# Fitting a nanobody to the helices of an HPt domain

A histidine on the flank of a helix is the signature of an HPt domain, a fold that typically relays phosphoryl groups in signalling. Our target is an HPt domain-containing protein from Desulfosarcina, and the binder is a nanobody. All structures and binding effects here come from prediction, with none measured in the laboratory.

Target sequence: MNFQELAEELGLEEEDYRELIELFMETGQADLSQLKTALDAGDAETVSRRAHTLCGSSGNMRLMKLHETAKRIELAADDGRLDNLSDDLNALEEGFANIARSLQG

Starting nanobody: EVQLVESGGGLVQPGGSLRLSCAASGGTILLSRIGWFRQAPGKEREFVAAIFVFIGRAAYADSVKGRFTISADNSKNTAYLQMNSLKPEDTAVYYCAKEAMGEWEDWGQGTLVTVSS

Here is the predicted structure of the unmutated complex.
Amino acid sequence: MNFQELAEELGLEEEDYRELIELFMETGQADLSQLKTALDAGDAETVSRRAHTLCGSSGNMRLMKLHETAKRIELAADDGRLDNLSDDLNALEEGFANIARSLQG
Amino acid sequence: EVQLVESGGGLVQPGGSLRLSCAASGGTILLSRIGWFRQAPGKEREFVAAIFVFIGRAAYADSVKGRFTISADNSKNTAYLQMNSLKPEDTAVYYCAKEAMGEWEDWGQGTLVTVSS
Repeated sequence: MNFQELAEELGLEEEDYRELIELFMETGQADLSQLKTALDAGDAETVSRRAHTLCGSSGNMRLMKLHETAKRIELAADDGRLDNLSDDLNALEEGFANIARSLQG
Repeated sequence: EVQLVESGGGLVQPGGSLRLSCAASGGTILLSRIGWFRQAPGKEREFVAAIFVFIGRAAYADSVKGRFTISADNSKNTAYLQMNSLKPEDTAVYYCAKEAMGEWEDWGQGTLVTVSS
């Protein structure tokens, strides 16, 4: 899916969506970094909070793979289950990398 | 988990103006679409206006176009509804909400606007 299609889903011009996605990348990468640190520390409450924020912001952007992945992480962390999240974490990182590549070219 | 609180309602005469505030806490609304809705006694809640907070893109119901203006102040994490040329039919409880996935959620408690001579 490209930025023009995502913009149309939101009723925005592509230029508007690109402005919004730049902010999403900045704040979302910070949330992901905090999530990773919390996961390494076994801090389920912080993992849940950071995942919740990513779930909401990615949903606002109509980035549905990121949204669903963040939701799975949030729900697992709410249950105190941190031991099977590596695939979801990799999917989040891949999602951000894909967006970054799309912004460059 | 964003909490929205409306304020600024009151009694005003027809033709008057009022400014409503929707203050957010528990998270930023920068990446959000914030909407205003209203519910008159005995009627269903109806859309009034919405704004994509960061980019400032706004939309309005036909009944309020030209009279109401939605805006946001990112430094205060707050959205506003400026209501001008008020009419008795604008009387309602006004609610703000945040959009998530095409659905409106995180509704505030509402603020009453009464337009009466």

Numbering runs sequentially along each chain, without an antibody scheme. The histidine is the target's H52, initially hydrogen-bonded to the binder's E1. Beside it lies a leucine-rich surface, edged by acidic D16 and E19, that meets CDR1 and CDR2, while CDR3 reaches the region around target R62. Each trial mutates the best design so far, called the reference.

## 1. L30F and E99M

In the L30F/E99M variant, the predicted interaction is greatly weakened. L30 in CDR1 originally rests against target L23, and E99 in CDR3 forms a salt bridge with target R62. The variant has no reliable placement on the target. Added bulk, lost charge or both could be responsible.

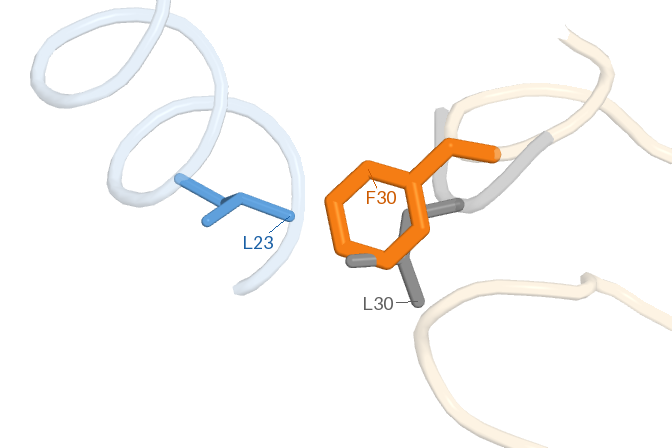
L30F near target L23, with the old side chain gray, the new one orange and target residues blue. In every panel, a dashed line is a polar contact in that particular model; only those that persist from model to model count as bonds in the text.

## 2. L31V

Put simply, L31V is predicted to make the binder stick much less tightly. L31 in CDR1 contacts target L20, L23 and F24, and its backbone hydrogen-bonds to target N60. With valine, the binding mode becomes uncertain. The shorter, beta-branched side chain probably cannot fill this hydrophobic recess.

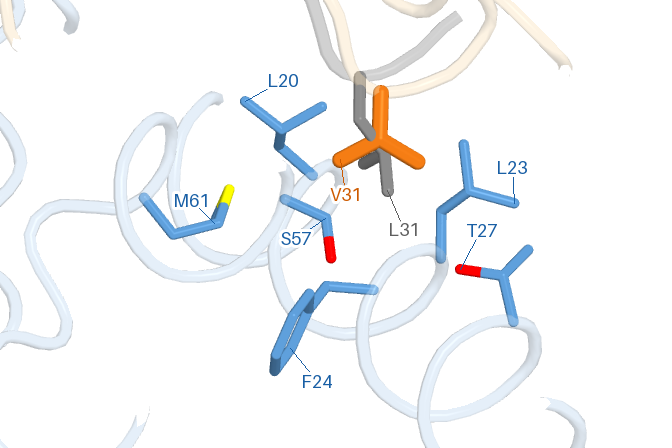
L31V among target L20, L23, F24 and M61.

## 3. S32A and F54L

With S32A and F54L, predicted affinity falls sharply. Alanine removes the CDR1 hydroxyl that bonds to target N60, while leucine replaces a CDR2 ring lying across target E19, L20 and L23. No trustworthy complex emerges, and we cannot separate the two losses.

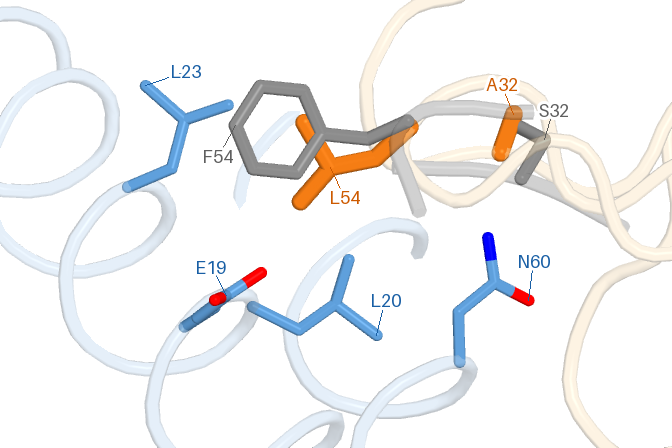
F54L and S32A with target E19, L20, L23 and N60.

## 4. F54Y and M101L

In the F54Y/M101L variant, the modelled interaction is strengthened. Y54 keeps the ring's contacts with target E19, L20 and L23, and L101 in CDR3 meets target G59, M64 and H67 just as methionine does. The contacts therefore leave the gain unexplained. A hydroxyl may suit the polar edge, or the less flexible leucine may settle more readily. Both mutations enter the reference.

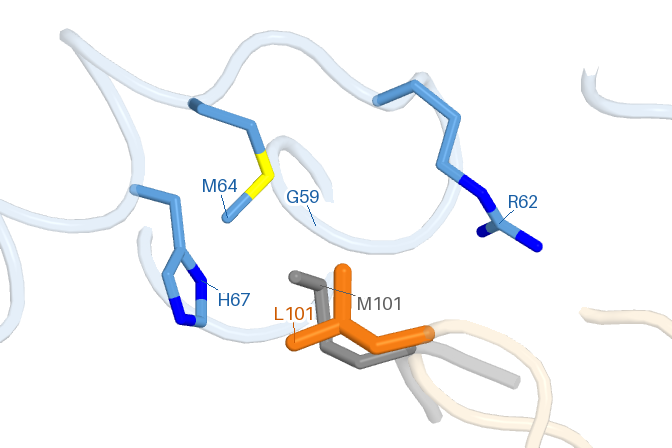
M101L beside target G59, R62, M64 and H67.

## 5. R57M

R57M is predicted to loosen the binder's hold. Methionine keeps this CDR2 position against target L12 but loses arginine's salt bridge to target D16. Elsewhere, binder R33 gains a hydrogen bond to the backbone of target L10, and binder F52 reaches target L20. These apparently cannot replace the charge pair, so R57 stays.

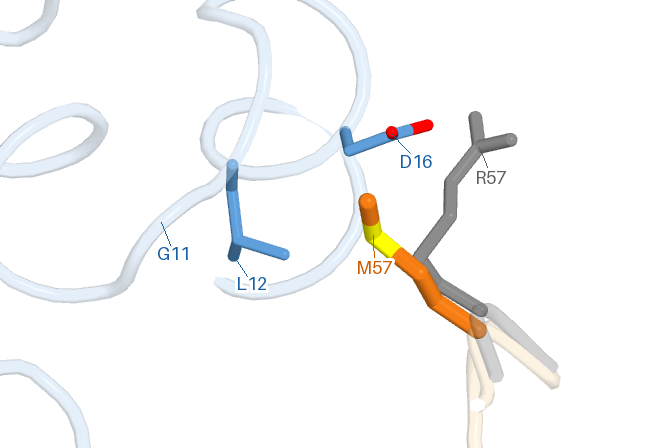
R57M next to target L12 and D16.

## 6. F52W

With F52W, computed affinity rises. Phenylalanine at this CDR2 position covers target L10 and L12; tryptophan keeps both and extends to L20. The broader ring plausibly buries more of the leucine cluster, and the gain comes despite losing the salt bridge from binder E99 to target R62. W52 joins Y54 and L101 in the reference.

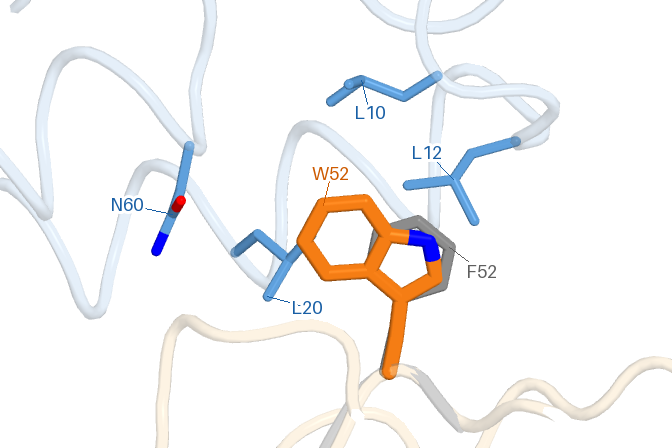
F52W against target L10, L12 and L20, with N60 nearby.

## 7. G56R

In the G56R variant, the predicted interaction is essentially preserved. Neither residue at this CDR2 position engages the target consistently, so the new charge has no evident partner. Binder L31 recovers a contact with target L20 that the reference now lacks, without clear benefit. We keep G56.

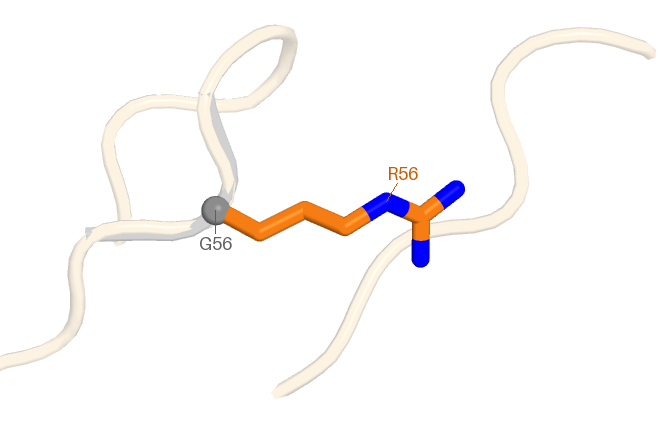
G56R, with no target residue close enough to draw.

## 8. I55F

I55F is expected to make the binder stick far less tightly. I55 in CDR2 nestles among target L12, D16, E19 and L20, whereas the phenylalanine variant cannot be placed with confidence. That space is probably too confined for a rigid ring.

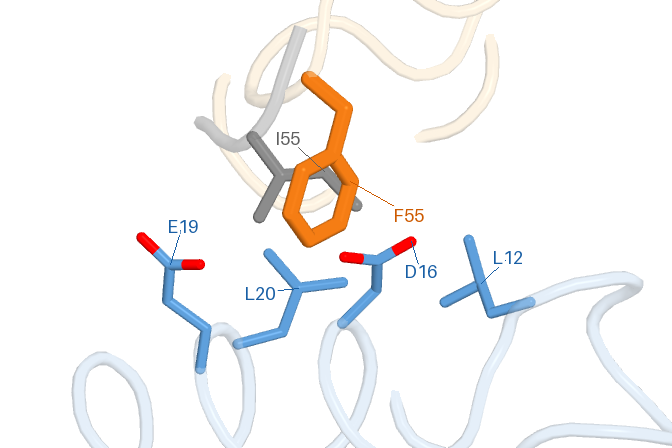
I55F surrounded by target L12, D16, E19 and L20.

## 9. V53P

With V53P, predicted affinity stays about where it was. Although flanked by contact residues in CDR2, neither valine nor proline makes lasting contact with the target. The loop seems to accommodate proline's constrained backbone, and binder L31 again touches target L20. The reference is unchanged.

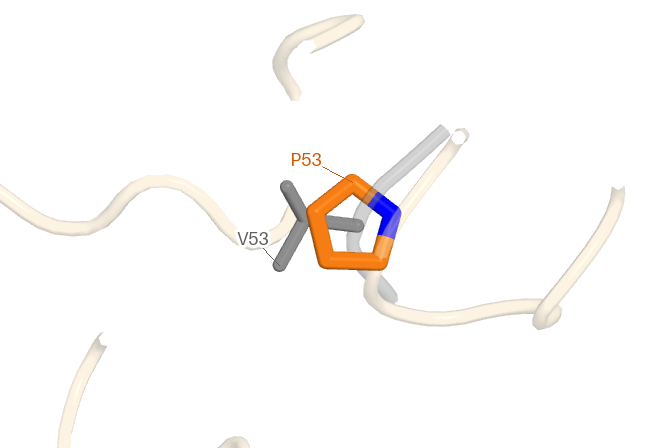
V53P, with no target residue within drawing range.

## 10. T28S and E99D

In the T28S/E99D variant, the computed interaction is roughly maintained. CDR1 position 28 has no persistent target partner with either side chain. E99 only grazes target N60 and R62 in the reference, while D99 forms a salt bridge with R62. That bridge seems to add little here, perhaps because water competes for the charges. Neither mutation is kept.

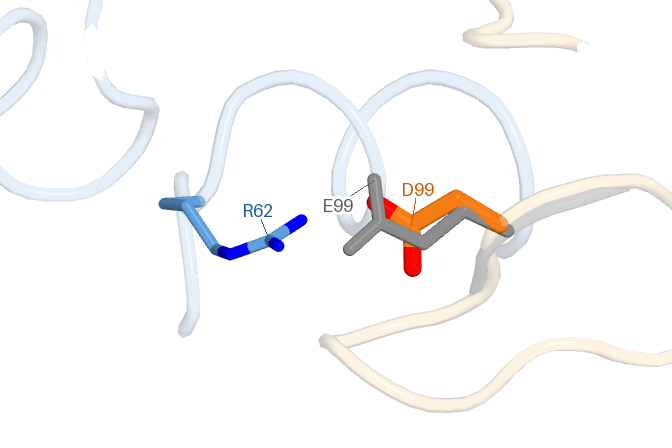
E99D beside target R62.

## 11. V53P and G56R

Together, V53P and G56R are predicted to leave the binder sticking much as before. Both CDR2 positions still lack stable target contacts, and binder L31 picks up target L20, as with each mutation alone. The combination offers no advantage and is dropped.

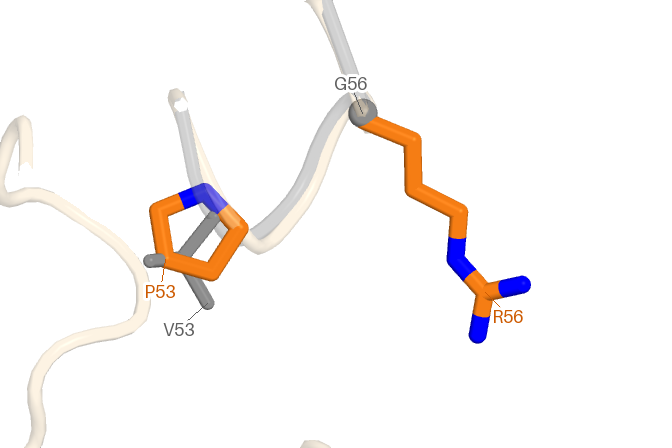
V53P and G56R, with no target residue near enough to show.

## 12. L30R and L31Y

With L30R and L31Y, modelled affinity drops steeply. Both CDR1 leucines contact target L23 in the reference, and L31 also meets target F24 and bonds through its backbone to N60. The variant finds no dependable binding mode. A charge and a bulky polar ring may each fit poorly on this nonpolar patch, but the trial cannot apportion blame.

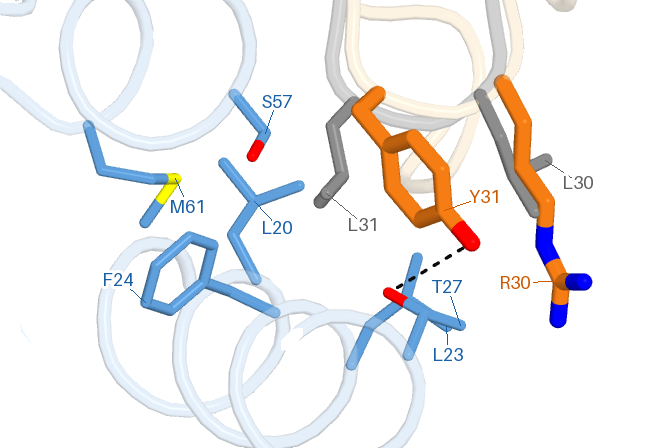
L31Y and L30R near target L20, L23, F24 and M61.

## 13. Y54F and L101P

In the Y54F/L101P variant, the predicted interaction is about equally strong. F54 retains target E19, L20 and L23, while P101 keeps target G59 and M64 but loses H67. Binder E1 gains a backbone hydrogen bond to target H52, and binder E99 regains its bridge to target R62. Gains may offset losses, so we still cannot say which mutation helps in trial 4. The reference stands.

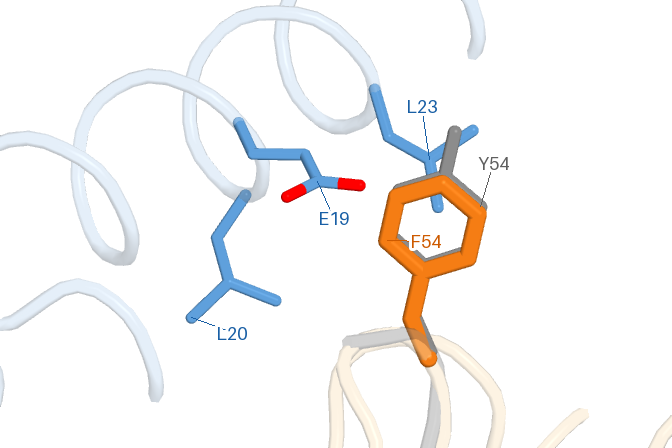
Y54F over target E19, L20 and L23.

## 14. L30I

Put simply, L30I leaves the predicted grip much the same. Isoleucine contacts target L23 as leucine does, and binder E1 gains a backbone hydrogen bond to target H52. This CDR1 position apparently accepts either branching pattern in an aliphatic side chain of this size. L30 remains.

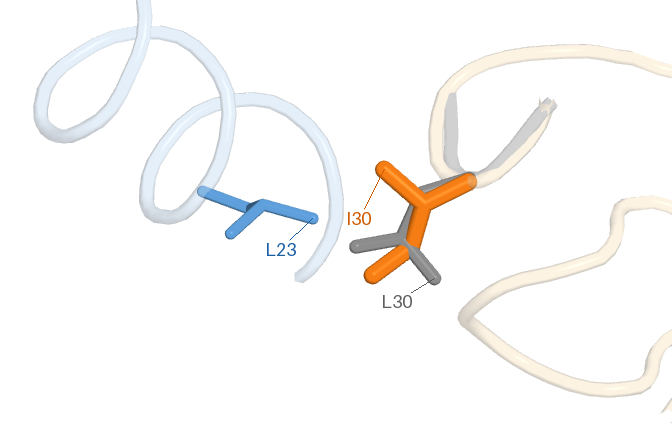
L30I against target L23.

## 15. E105G

With E105G, expected affinity hardly moves. This CDR3 position makes no sustained target contact before or after, which probably explains why its charge is dispensable. The contact between binder L31 and target L20 reappears, again to little effect, and the mutation is not kept.

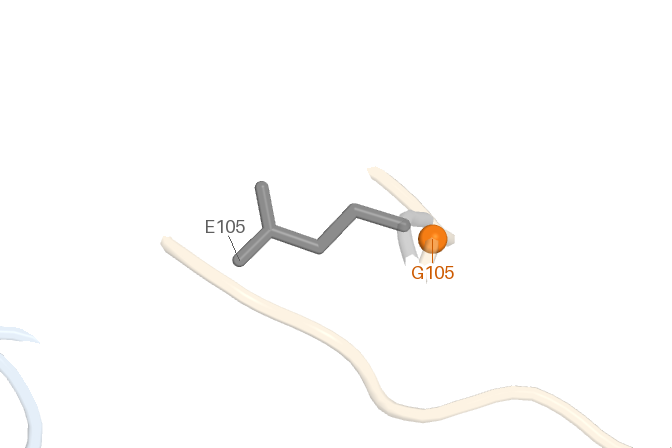
E105G, with no target residue close enough to include.

## 16. I55S

In the I55S variant, the predicted interaction is severely weakened. Isoleucine's contacts with target L12, D16, E19 and L20 give way to an uncertain complex. Small, polar serine probably leaves the space unfilled. Read alongside I55F, this suggests that the position needs a closely matched shape as well as hydrophobicity.

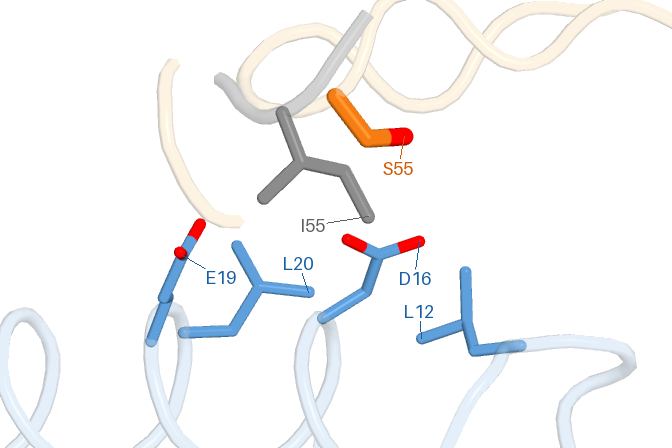
I55S amid target L12, D16, E19 and L20.

## 17. W52S

W52S is predicted to make the binder stick far more weakly. Tryptophan spans target L10, L12 and L20, and with serine no convincing arrangement is found. The order of serine, phenylalanine and tryptophan suggests that this position rewards broad nonpolar coverage.

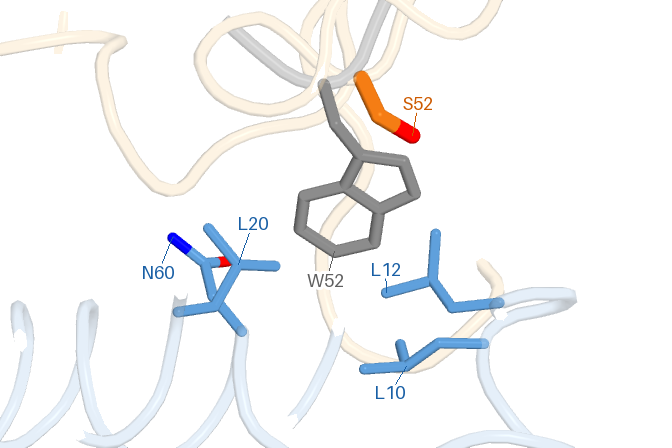
W52S facing target L10, L12, L20 and N60.

## What this target wants from a binder

The best design is the reference from trial 6, carrying F52W, F54Y and M101L. Its interface is modelled with confidence, and it is predicted to bind far better than the starting nanobody.

Final nanobody: EVQLVESGGGLVQPGGSLRLSCAASGGTILLSRIGWFRQAPGKEREFVAAIWVYIGRAAYADSVKGRFTISADNSKNTAYLQMNSLKPEDTAVYYCAKEALGEWEDWGQGTLVTVSS

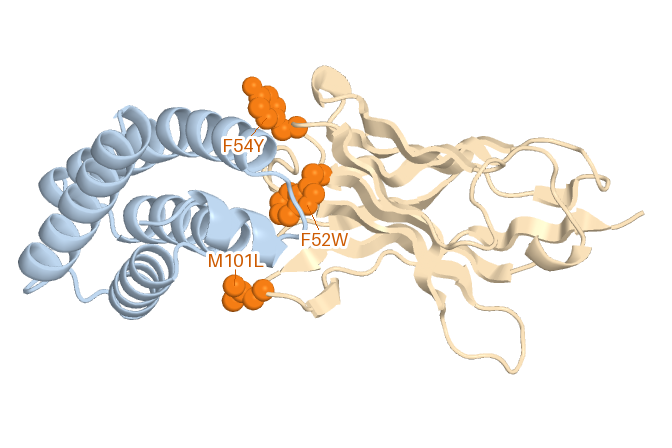
The final complex, with the target pale blue, the binder pale orange and side chains that differ from the start as orange spheres.

The predictions favor a closely fitted hydrophobic surface, supplied mainly by CDR2 and CDR1. In CDR2, that means tryptophan at 52 over target L10, L12 and L20, isoleucine at 55 beside it, and arginine at 57 to pair with target D16. An aromatic ring at 54 lies across target E19, L20 and L23 in every confidently modelled design, though tyrosine's advantage is unresolved.

In CDR1, they favor leucine at 31 against target L23 and F24, with its backbone bonded to N60, and leucine or isoleucine at 30. In CDR3, leucine at 101 covers target G59, M64 and H67, although its individual contribution is unknown.

They argue against shrinking binder residues 31, 52 or 55, putting phenylalanine at 55, or removing the charge at 57. The substitutions tried at noncontacting positions 28, 53, 56 and 105 bring no clear predicted gain, and neither do variants that restore bonds to target R62 or H52. What this target appears to reward most is a good fit to its leucine cluster, backed by the charge pair at D16.